The target is a winged helix-turn-helix transcriptional regulator from Corynebacterium, and the binder is a small helical protein of 85 residues.

Target sequence: MIKPVQLVVPHVDHNTSTEQAHEADNHGAPAGFSWDPFSRNCLSRDLFDTIGDKWAMLILLSIEDGPLRNGEIRDRVQGISPKMLNQRLGVLVEDGLVTRTSHHTVPPRVDYELTELGESVIEPVKGVYEWTISHMHKVMAFREQTPKAS

Starting binder, the first baseline: MREEVKEVTREALEELSPDNEEQFAEDLWTIAQDVERDAEGTSVEEDARRLRELAEEIWDAIVRGRGDPEEAKARLRAFIDEYLA

The two are predicted to dock like this:
Amino acid sequence: MIKPVQLVVPHVDHNTSTEQAHEADNHGAPAGFSWDPFSRNCLSRDLFDTIGDKWAMLILLSIEDGPLRNGEIRDRVQGISPKMLNQRLGVLVEDGLVTRTSHHTVPPRVDYELTELGESVIEPVKGVYEWTISHMHKVMAFREQTPKAS
Amino acid sequence: MREEVKEVTREALEELSPDNEEQFAEDLWTIAQDVERDAEGTSVEEDARRLRELAEEIWDAIVRGRGDPEEAKARLRAFIDEYLA
Repeated sequence: MIKPVQLVVPHVDHNTSTEQAHEADNHGAPAGFSWDPFSRNCLSRDLFDTIGDKWAMLILLSIEDGPLRNGEIRDRVQGISPKMLNQRLGVLVEDGLVTRTSHHTVPPRVDYELTELGESVIEPVKGVYEWTISHMHKVMAFREQTPKAS
Repeated sequence: MREEVKEVTREALEELSPDNEEQFAEDLWTIAQDVERDAEGTSVEEDARRLRELAEEIWDAIVRGRGDPEEAKARLRAFIDEYLA
């Protein structure tokens, strides 16, 4: 029997910045390893993929100020389908960024709220959001120079 | 909307499992409520209402023990077959 494939969460450190990297916190990776989303075999890429998804980013921002239920999130994240929202919320809960709380009422009320970890990612996510808003006019100007196929 | 209702319903049947049936039933009912709200005033409003009612029946069977869970799941399967026709 071939050994089970070990999902190596940490990536072997390929960083050539030796002294600074060795003195820096390795953020909980096993000794001799570092998290590296550039590596397709490192599990840190999964987290990078999660927070890099537009629906995930918008969902996180929508619940920044407190718990919301599915319908309230959908009202804020225009264009997301009920299926896509449920799927993305499942991933966010699985990754520990969002907490799902059932209140066990009839009909069911289920709230989604940021965890402490989820709160910690709001600043970088908001940075992407704000960058988009402040630079969209430049993208539009460039698009006018190279229109899509007519 | 008809395609979205169909897809959500099909996935519900494929993803039910004994280990997380209660959470799945809650999620199905929540999704069905949203679909029903979106379908209000459209040609699929009645179909969306039936989906929500079936989701409620499944929830009642699993969470409250009101009825047979397998029978409720069978009614959901029958709805999918009818809706696709």

Everything said here about structure or binding is computed by structure prediction; none of it has been measured.

The first step makes three mutations in the binder: E to Q at position 7, E to D at position 26 and W to Y at position 29. In helix 1, E7 forms a salt bridge with target K83. In helix 2, E26 pairs with target R100, hydrogen-bonds to S102 and rests on P108, while W29 covers P107 and P108. The triple variant's predicted grip on the target is far looser than before, so the baseline stands. None of the three new residues has a dependable modelled position. D26 and Y29 keep the charge and the aromatic ring but are smaller, so lost reach is a plausible reason.

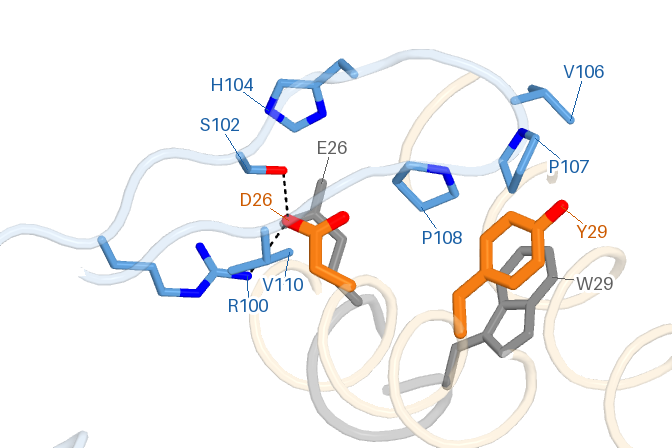
Binder mutations E26D and W29Y near target R100, S102, H104, V106, P107, P108 and V110, with the old side chains gray, the new ones orange and the target's residues blue. Here and below, any dashes link polar atoms that lie close in one sampled model; a bond that most other predictions lack is treated as absent in the text.

The second step returns to the baseline and makes E to Q at position 26 and D to L at position 38, both in helix 2. E26 has the contacts just described, and D38 forms a salt bridge with target R74. The binder with both mutations is predicted to be a much weaker hit than the baseline, which is kept. Again the new side chains cannot be placed reliably. Neither glutamine nor leucine carries a charge, so both salt bridges to target arginines are probably lost.

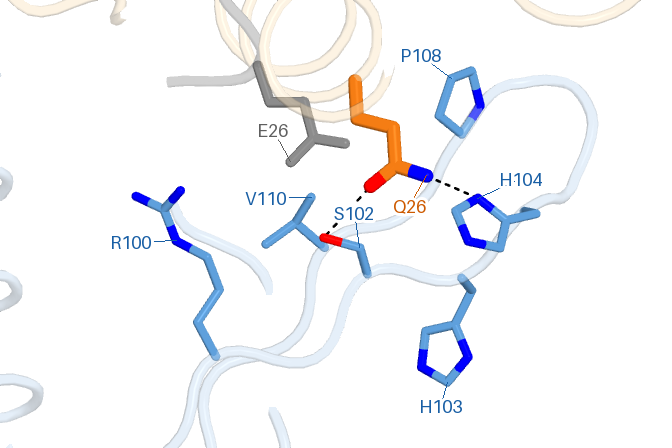
Binder mutation E26Q beside target R100, S102, H103, H104, P108 and V110.

The third step combines T to V at position 30, V to L at position 35 and W to Y at position 59. In helix 2, T30 lies against target N70 and V35 against P82; in helix 3, W59 covers V106 and P108. The binder with these three should, by prediction, bind the target more avidly than the baseline, and it becomes the new baseline. V30 and L35 keep their neighbors, and Y59 keeps both of its own while adding a hydrogen bond to the backbone of T105. That bond, which tyrosine's hydroxyl makes possible, may help, but the three mutations are not separated.

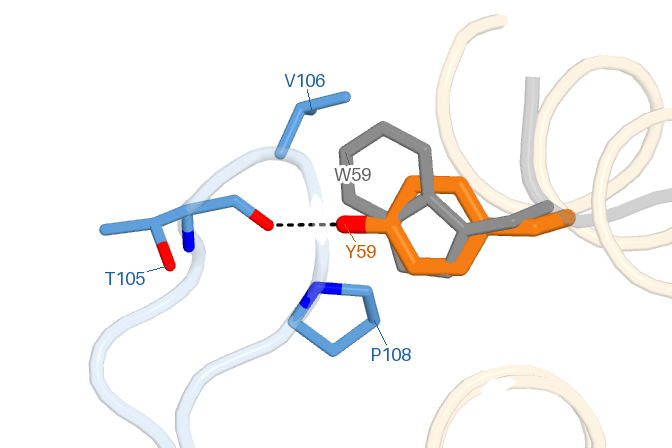
Binder mutation W59Y against target T105, V106 and P108.

The fourth step makes E to Q at position 7, E to F at position 11 and L to S at position 35. E7 has its salt bridge with target K83, E11 also rests on K83 from helix 1, and L35 sits on P82. The binder bearing all three is predicted to stick to the target about as well as the baseline, and the mutations are not carried forward. Q7 now only grazes S81, F11 moves to N86, and S35 has no steady partner. The new aromatic contact may offset what is lost, or the other contacts may carry most of the binding.

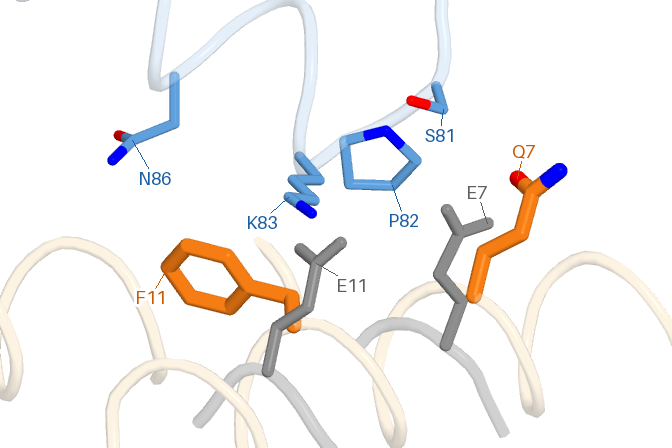
Binder mutations E7Q and E11F near target S81, P82, K83 and N86, with the old binder laid onto the new pose.

The fifth step changes three helix 2 residues: E to Q at position 22, I to L at position 31 and D to Q at position 38. E22 hydrogen-bonds to target H104, I31 nestles against N86, and D38 holds R74 through a salt bridge. Predicted affinity for the target, with the baseline as reference, decreases sharply, and the baseline stays. The model gives no trustworthy position for the three replacements. A neutral glutamine at 38 cannot form the salt bridge with R74, which is one likely cost.

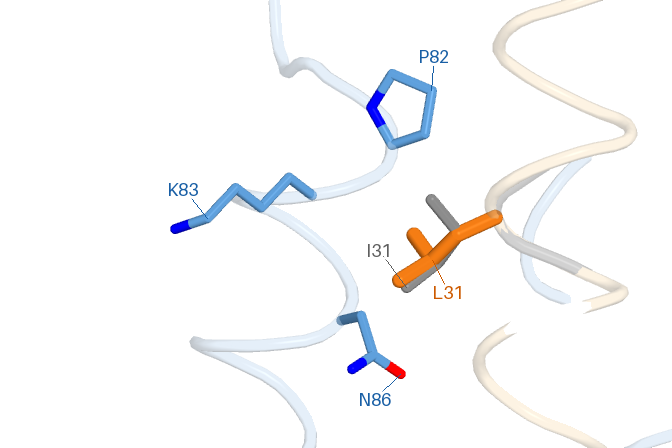
Binder mutation I31L near target P82, K83 and N86, with the variant laid onto the earlier design's pose.

The sixth step makes E to R at position 4, D to S at position 27 and L to A at position 35. E4, in helix 1, lightly brushes target S81 and P82; D27, in helix 2, touches N86 and forms a salt bridge with R100; L35 covers P82. The triple variant's predicted grip is far looser than before, so the baseline is unchanged. No reliable contacts can be read for the new residues. Serine has no charge to offer R100, which may explain part of the loss.

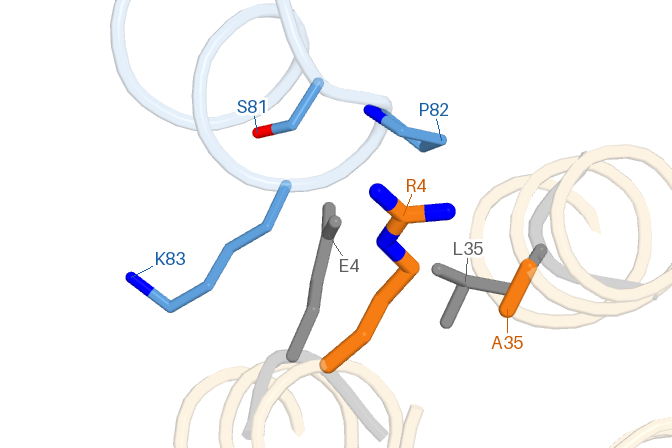
Binder mutations E4R and L35A near target S81, P82 and K83, with the variant laid onto the earlier design's pose.

The seventh step makes V to W at position 8 and Y to Q at position 59. V8, in helix 1, just reaches target K83, while Y59 rests on V106 and P108 and hydrogen-bonds to the backbone of T105. The binder with this pair is predicted to be a far weaker hit than the baseline, which remains in place. Neither new side chain is placed with confidence. Tryptophan may be too bulky at 8, and glutamine lacks the aromatic ring that covers V106.

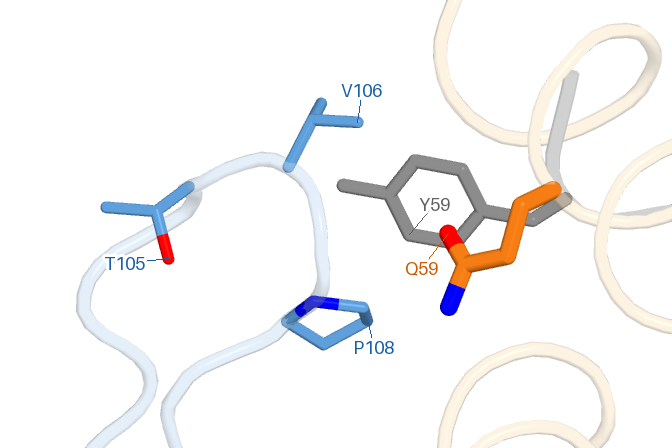
Binder mutation Y59Q near target T105, V106 and P108, with the variant laid onto the earlier design's pose.

The eighth step makes M to G at position 1, Q to M at position 33 and Y to R at position 83. None of the old residues, at the first loop, in helix 2 and in helix 4, has a steady target contact. The binder with all three should, by prediction, bind the target more avidly than the baseline, and it takes over as the baseline. M33 now lies against target P107, while G1 and R83 still touch nothing. A nonpolar side chain suits a proline, so M33 is a reasonable source of the gain, though not a proven one.

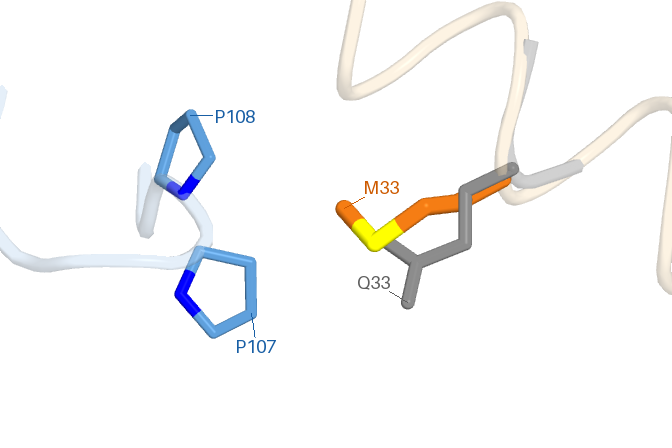
Binder mutation Q33M beside target P107 and P108.

The ninth step makes E to L at position 4, Q to E at position 23 and E to R at position 26. In this baseline E4 hydrogen-bonds to target S81 and to the backbone of K83. Q23 rests on R100, and E26 still pairs with R100, bonds to S102 and touches P108. The binder bearing these mutations is predicted to stick to the target far worse than the baseline, so nothing is carried forward. The interface is no longer confidently modelled. R26 would set a positive charge against the positive R100, a likely source of repulsion.

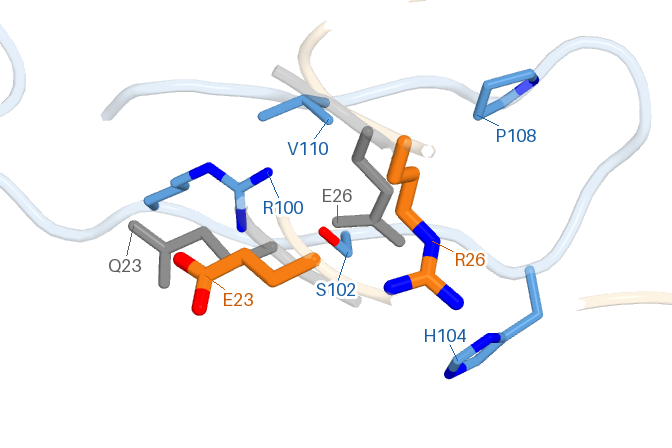
Binder mutations E26R and Q23E near target R100, S102, H104, P108 and V110.

The tenth step makes E to Q at position 11, Q to W at position 23 and L to E at position 35. E11 forms a salt bridge with target K83, Q23 lies on R100, and L35 covers P82. Predicted affinity, with the baseline as reference, decreases, and the baseline is retained. W23 reaches V93 as well as R100, but Q11 and E35 make only slight contacts. E4 also loses its hydrogen bonds to S81 and the K83 backbone, and those losses may outweigh the larger surface of W23.

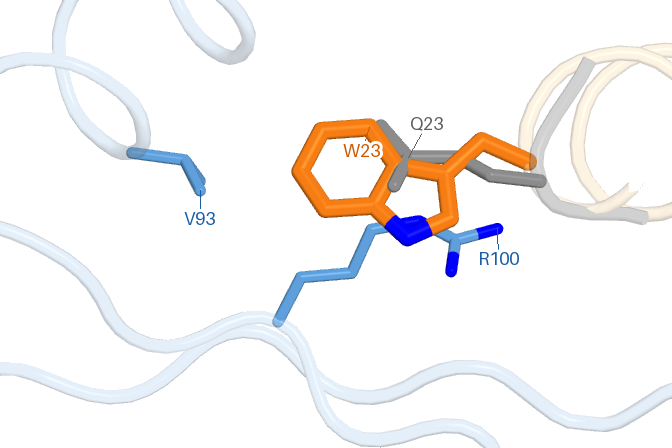
Binder mutation Q23W near target V93 and R100.

The eleventh step makes E to L at position 4, I to V at position 31 and R to Q at position 64. E4 has its hydrogen bonds to target S81 and the K83 backbone, I31 sits against N86, and R64, in helix 3, lies along V106. The triple variant's predicted grip is far looser than before, leaving the baseline as it is. The new contacts cannot be read with confidence. Leucine's side chain cannot hydrogen-bond, so losing E4's bonds is a plausible contributor.

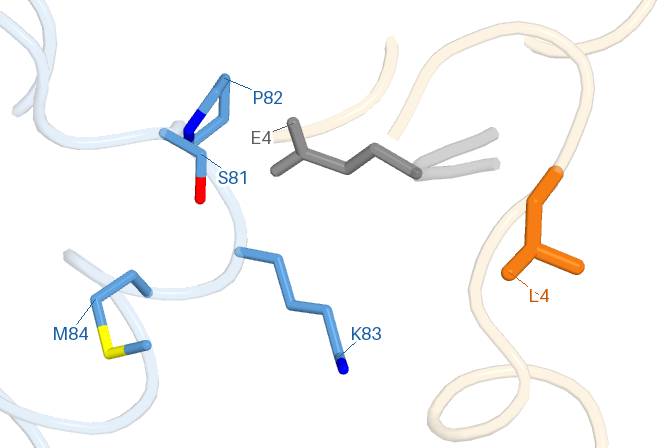
Binder mutation E4L near target S81, P82, K83 and M84, with the variant laid onto the earlier design's pose.

The twelfth step makes D to W at position 27 and D to L at position 34, both in helix 2. D27 forms a salt bridge with target R100, and D34 rests on R74 and P82. The binder with both is predicted to be a far weaker hit than the baseline, which continues. Neither replacement settles into a dependable position. Tryptophan is bulky and has no charge with which to answer R100, so the change at 27 probably hurts.

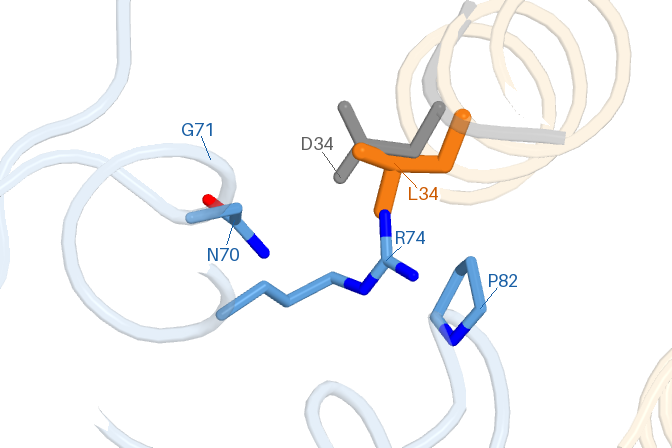
Binder mutation D34L near target N70, G71, R74 and P82, with the variant laid onto the earlier design's pose.

The thirteenth step makes V to I at position 5, in helix 1, and S to P at position 17, in the loop before helix 2. Neither old residue has a steady target contact. The binder with both should, by prediction, bind the target far more avidly than the baseline, and it becomes the new baseline. I5 and P17 touch nothing on the target either; elsewhere D27 gains N86 and Y59 loses P108. These small shifts don't explain so large a gain. Proline restricts the backbone, so a steadier binder is possible, but this is only a guess.

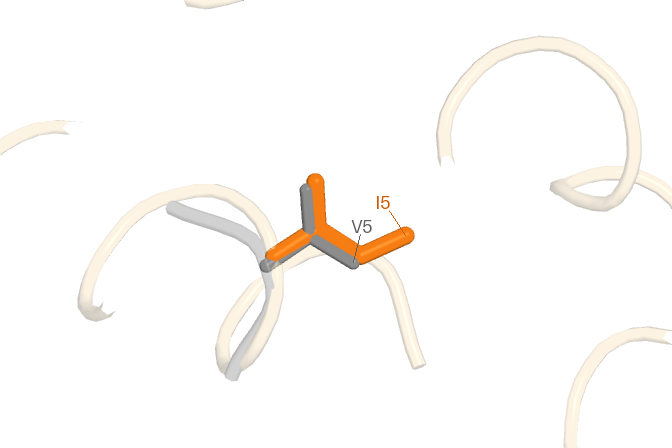
Binder mutation V5I, with no target residue close enough to be drawn.

The fourteenth step makes E to D at position 4, E to Q at position 26 and Y to L at position 59. E4 bonds to target S81 and the K83 backbone, E26 holds R100, S102 and P108, and Y59 now rests on V106 alone. The binder bearing all three is predicted to stick to the target far worse than the baseline, which is kept. The new residues have no trustworthy placement. Q26 lacks the charge for R100 and L59 lacks an aromatic ring, and either could contribute.

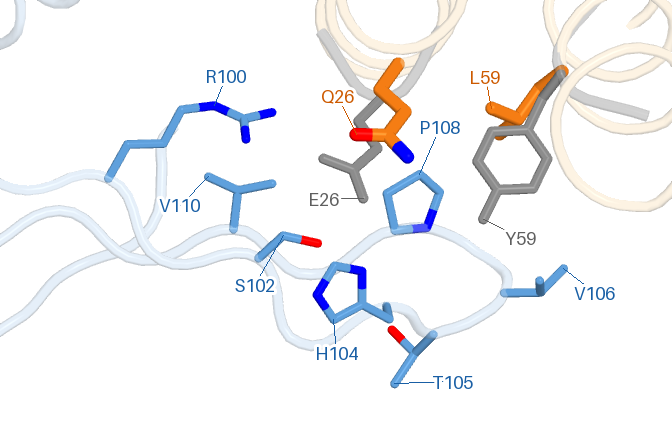
Binder mutations E26Q and Y59L near target R100, S102, H104, T105, V106, P108 and V110, with the variant laid onto the earlier design's pose.

The fifteenth step makes E to K at position 22, L to E at position 35 and D to E at position 38. E22 hydrogen-bonds to target H104, L35 covers P82, and D38 has its salt bridge with R74. Predicted affinity, relative to the baseline, decreases greatly, and the baseline stays. Here the new contacts are legible: E35 and E38 both pair with R74, but E38 also comes near the like-charged D75, and K22 has no steady partner. E4 loses its contacts with S81 and K83 too. An extra salt bridge evidently does not make up for these losses in the prediction.

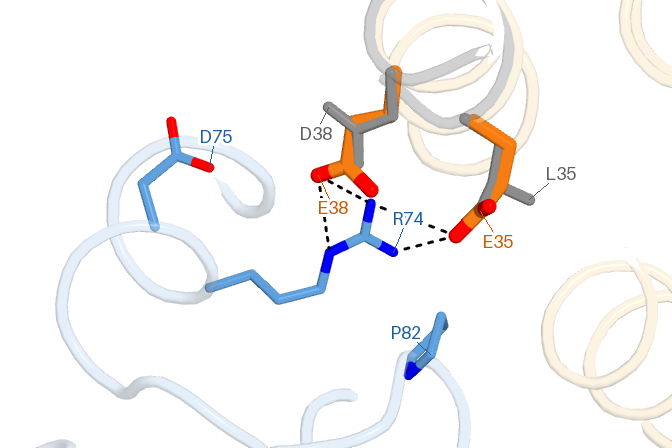
Binder mutations D38E and L35E near target R74, D75 and P82, with the old binder laid onto the new pose.

The sixteenth step puts phenylalanine at two helix 2 positions: I to F at position 31 and M to F at position 33. I31 lies against target N86 and M33 against P107. The double variant's predicted grip is far looser than before, so the baseline holds. F31 turns up on P82, and F33 finds no steady contact. Y59 regains the T105 backbone and P108, but E7 no longer rests on K83, nor D27 on N86. The larger rings probably do not fit without shifting their surroundings.

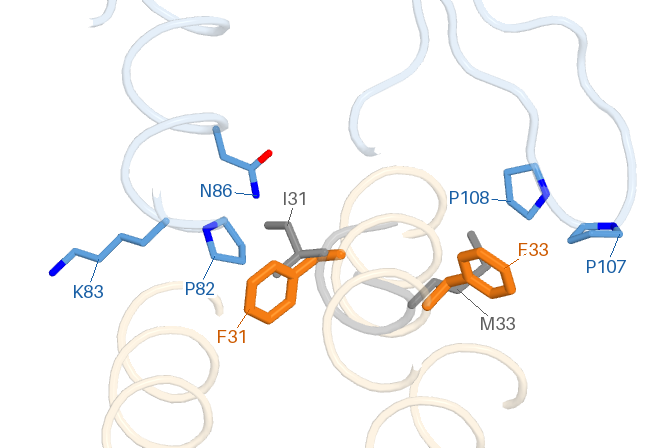
Binder mutations I31F and M33F near target P82, K83, N86, P107 and P108.

The seventeenth step makes V to M at position 8 and D to E at position 27. V8 rests on target K83, while D27 touches N86 and forms a salt bridge with R100. The binder with both is predicted to be a far weaker hit than the baseline, which is retained. M8 reaches P82 as well as K83, and E27 keeps the salt bridge but loses N86. Glutamate is longer than aspartate and may fit less well, though the contacts alone hardly account for so large a drop.

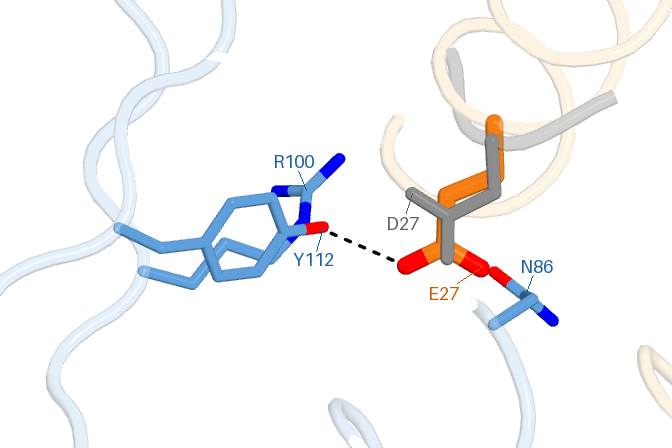
Binder mutation D27E near target N86, R100 and Y112.

The eighteenth step makes E to D at position 26, R to Q at position 37 and R to I at position 64. E26 has its contacts with target R100, S102 and P108; R37, in helix 2, forms a salt bridge with D75 but lies near the like-charged R74; R64 rests on V106. The binder with these three should, by prediction, bind the target less avidly than the baseline, which is unchanged. D26 keeps all three contacts, whereas Q37 and I64 have no steady ones. The loss of R37's charge pairing with D75 is therefore a likely factor.

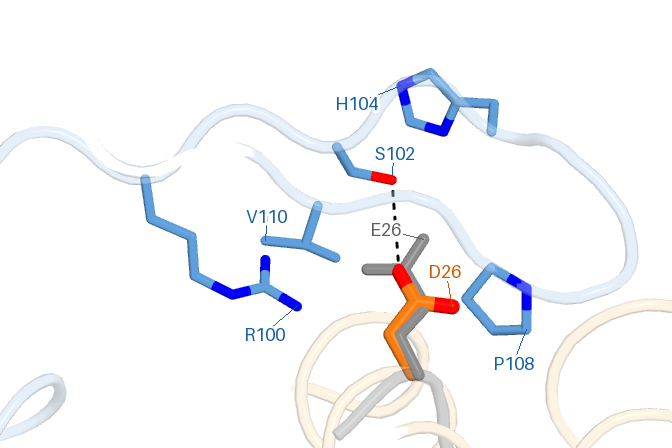
Binder mutation E26D near target R100, S102, H104, P108 and V110.

The best design overall is thus the baseline set at the thirteenth step, and it is predicted to bind far better than the starting binder. It carries M1G, V5I, S17P, T30V, Q33M, V35L, W59Y and Y83R.

Final binder: GREEIKEVTREALEELPPDNEEQFAEDLWVIAMDLERDAEGTSVEEDARRLRELAEEIYDAIVRGRGDPEEAKARLRAFIDERLA

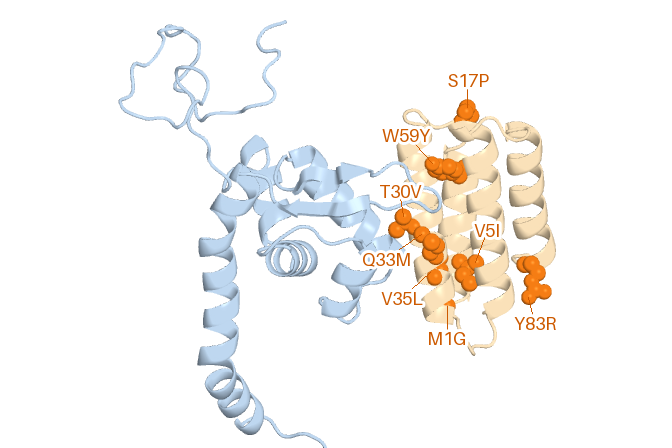
The whole final complex, with the target pale blue, the binder pale orange and the side chains that differ from the start shown as orange spheres.

What this target wants, as far as the predictions show, is a binder whose helix 2 sets acidic side chains against its arginines. Positions 26 and 27 face R100, and position 38 faces R74. The predictions favor glutamate at 26 and aspartate at 27 and 38: every replacement tried there lowers predicted binding, even those that keep the charge. Glutamate at 4, which bonds to S81 and the K83 backbone, and at 22, which bonds to H104, follows the same pattern. No mutation is ever tested alone, however, so each of these lessons is a tendency rather than a proof.

Between the charges, the target's prolines and V106 want nonpolar or aromatic cover of the right size. Methionine at 33 suits P107, and tyrosine at 59 suits V106, where glutamine and leucine both accompany large losses. The predictions also favor keeping tryptophan at 29, isoleucine at 31 and valine at 8. Leucine at 35 comes in with a gain, but serine there, alongside two other mutations, costs little, so that position seems more forgiving. So do glutamates 7 and 11 near K83, at least in that same combination.

The things to avoid are a positive charge facing R100, neutral side chains where an arginine needs a partner, and bulky rings at 31 or 33. More contact is not enough by itself: tryptophan at 23 and methionine at 8 both gain neighbors in variants that are predicted to bind worse. Finally, residues away from the interface deserve attention, since the pair at 5 and 17 brings a large predicted gain without touching the target.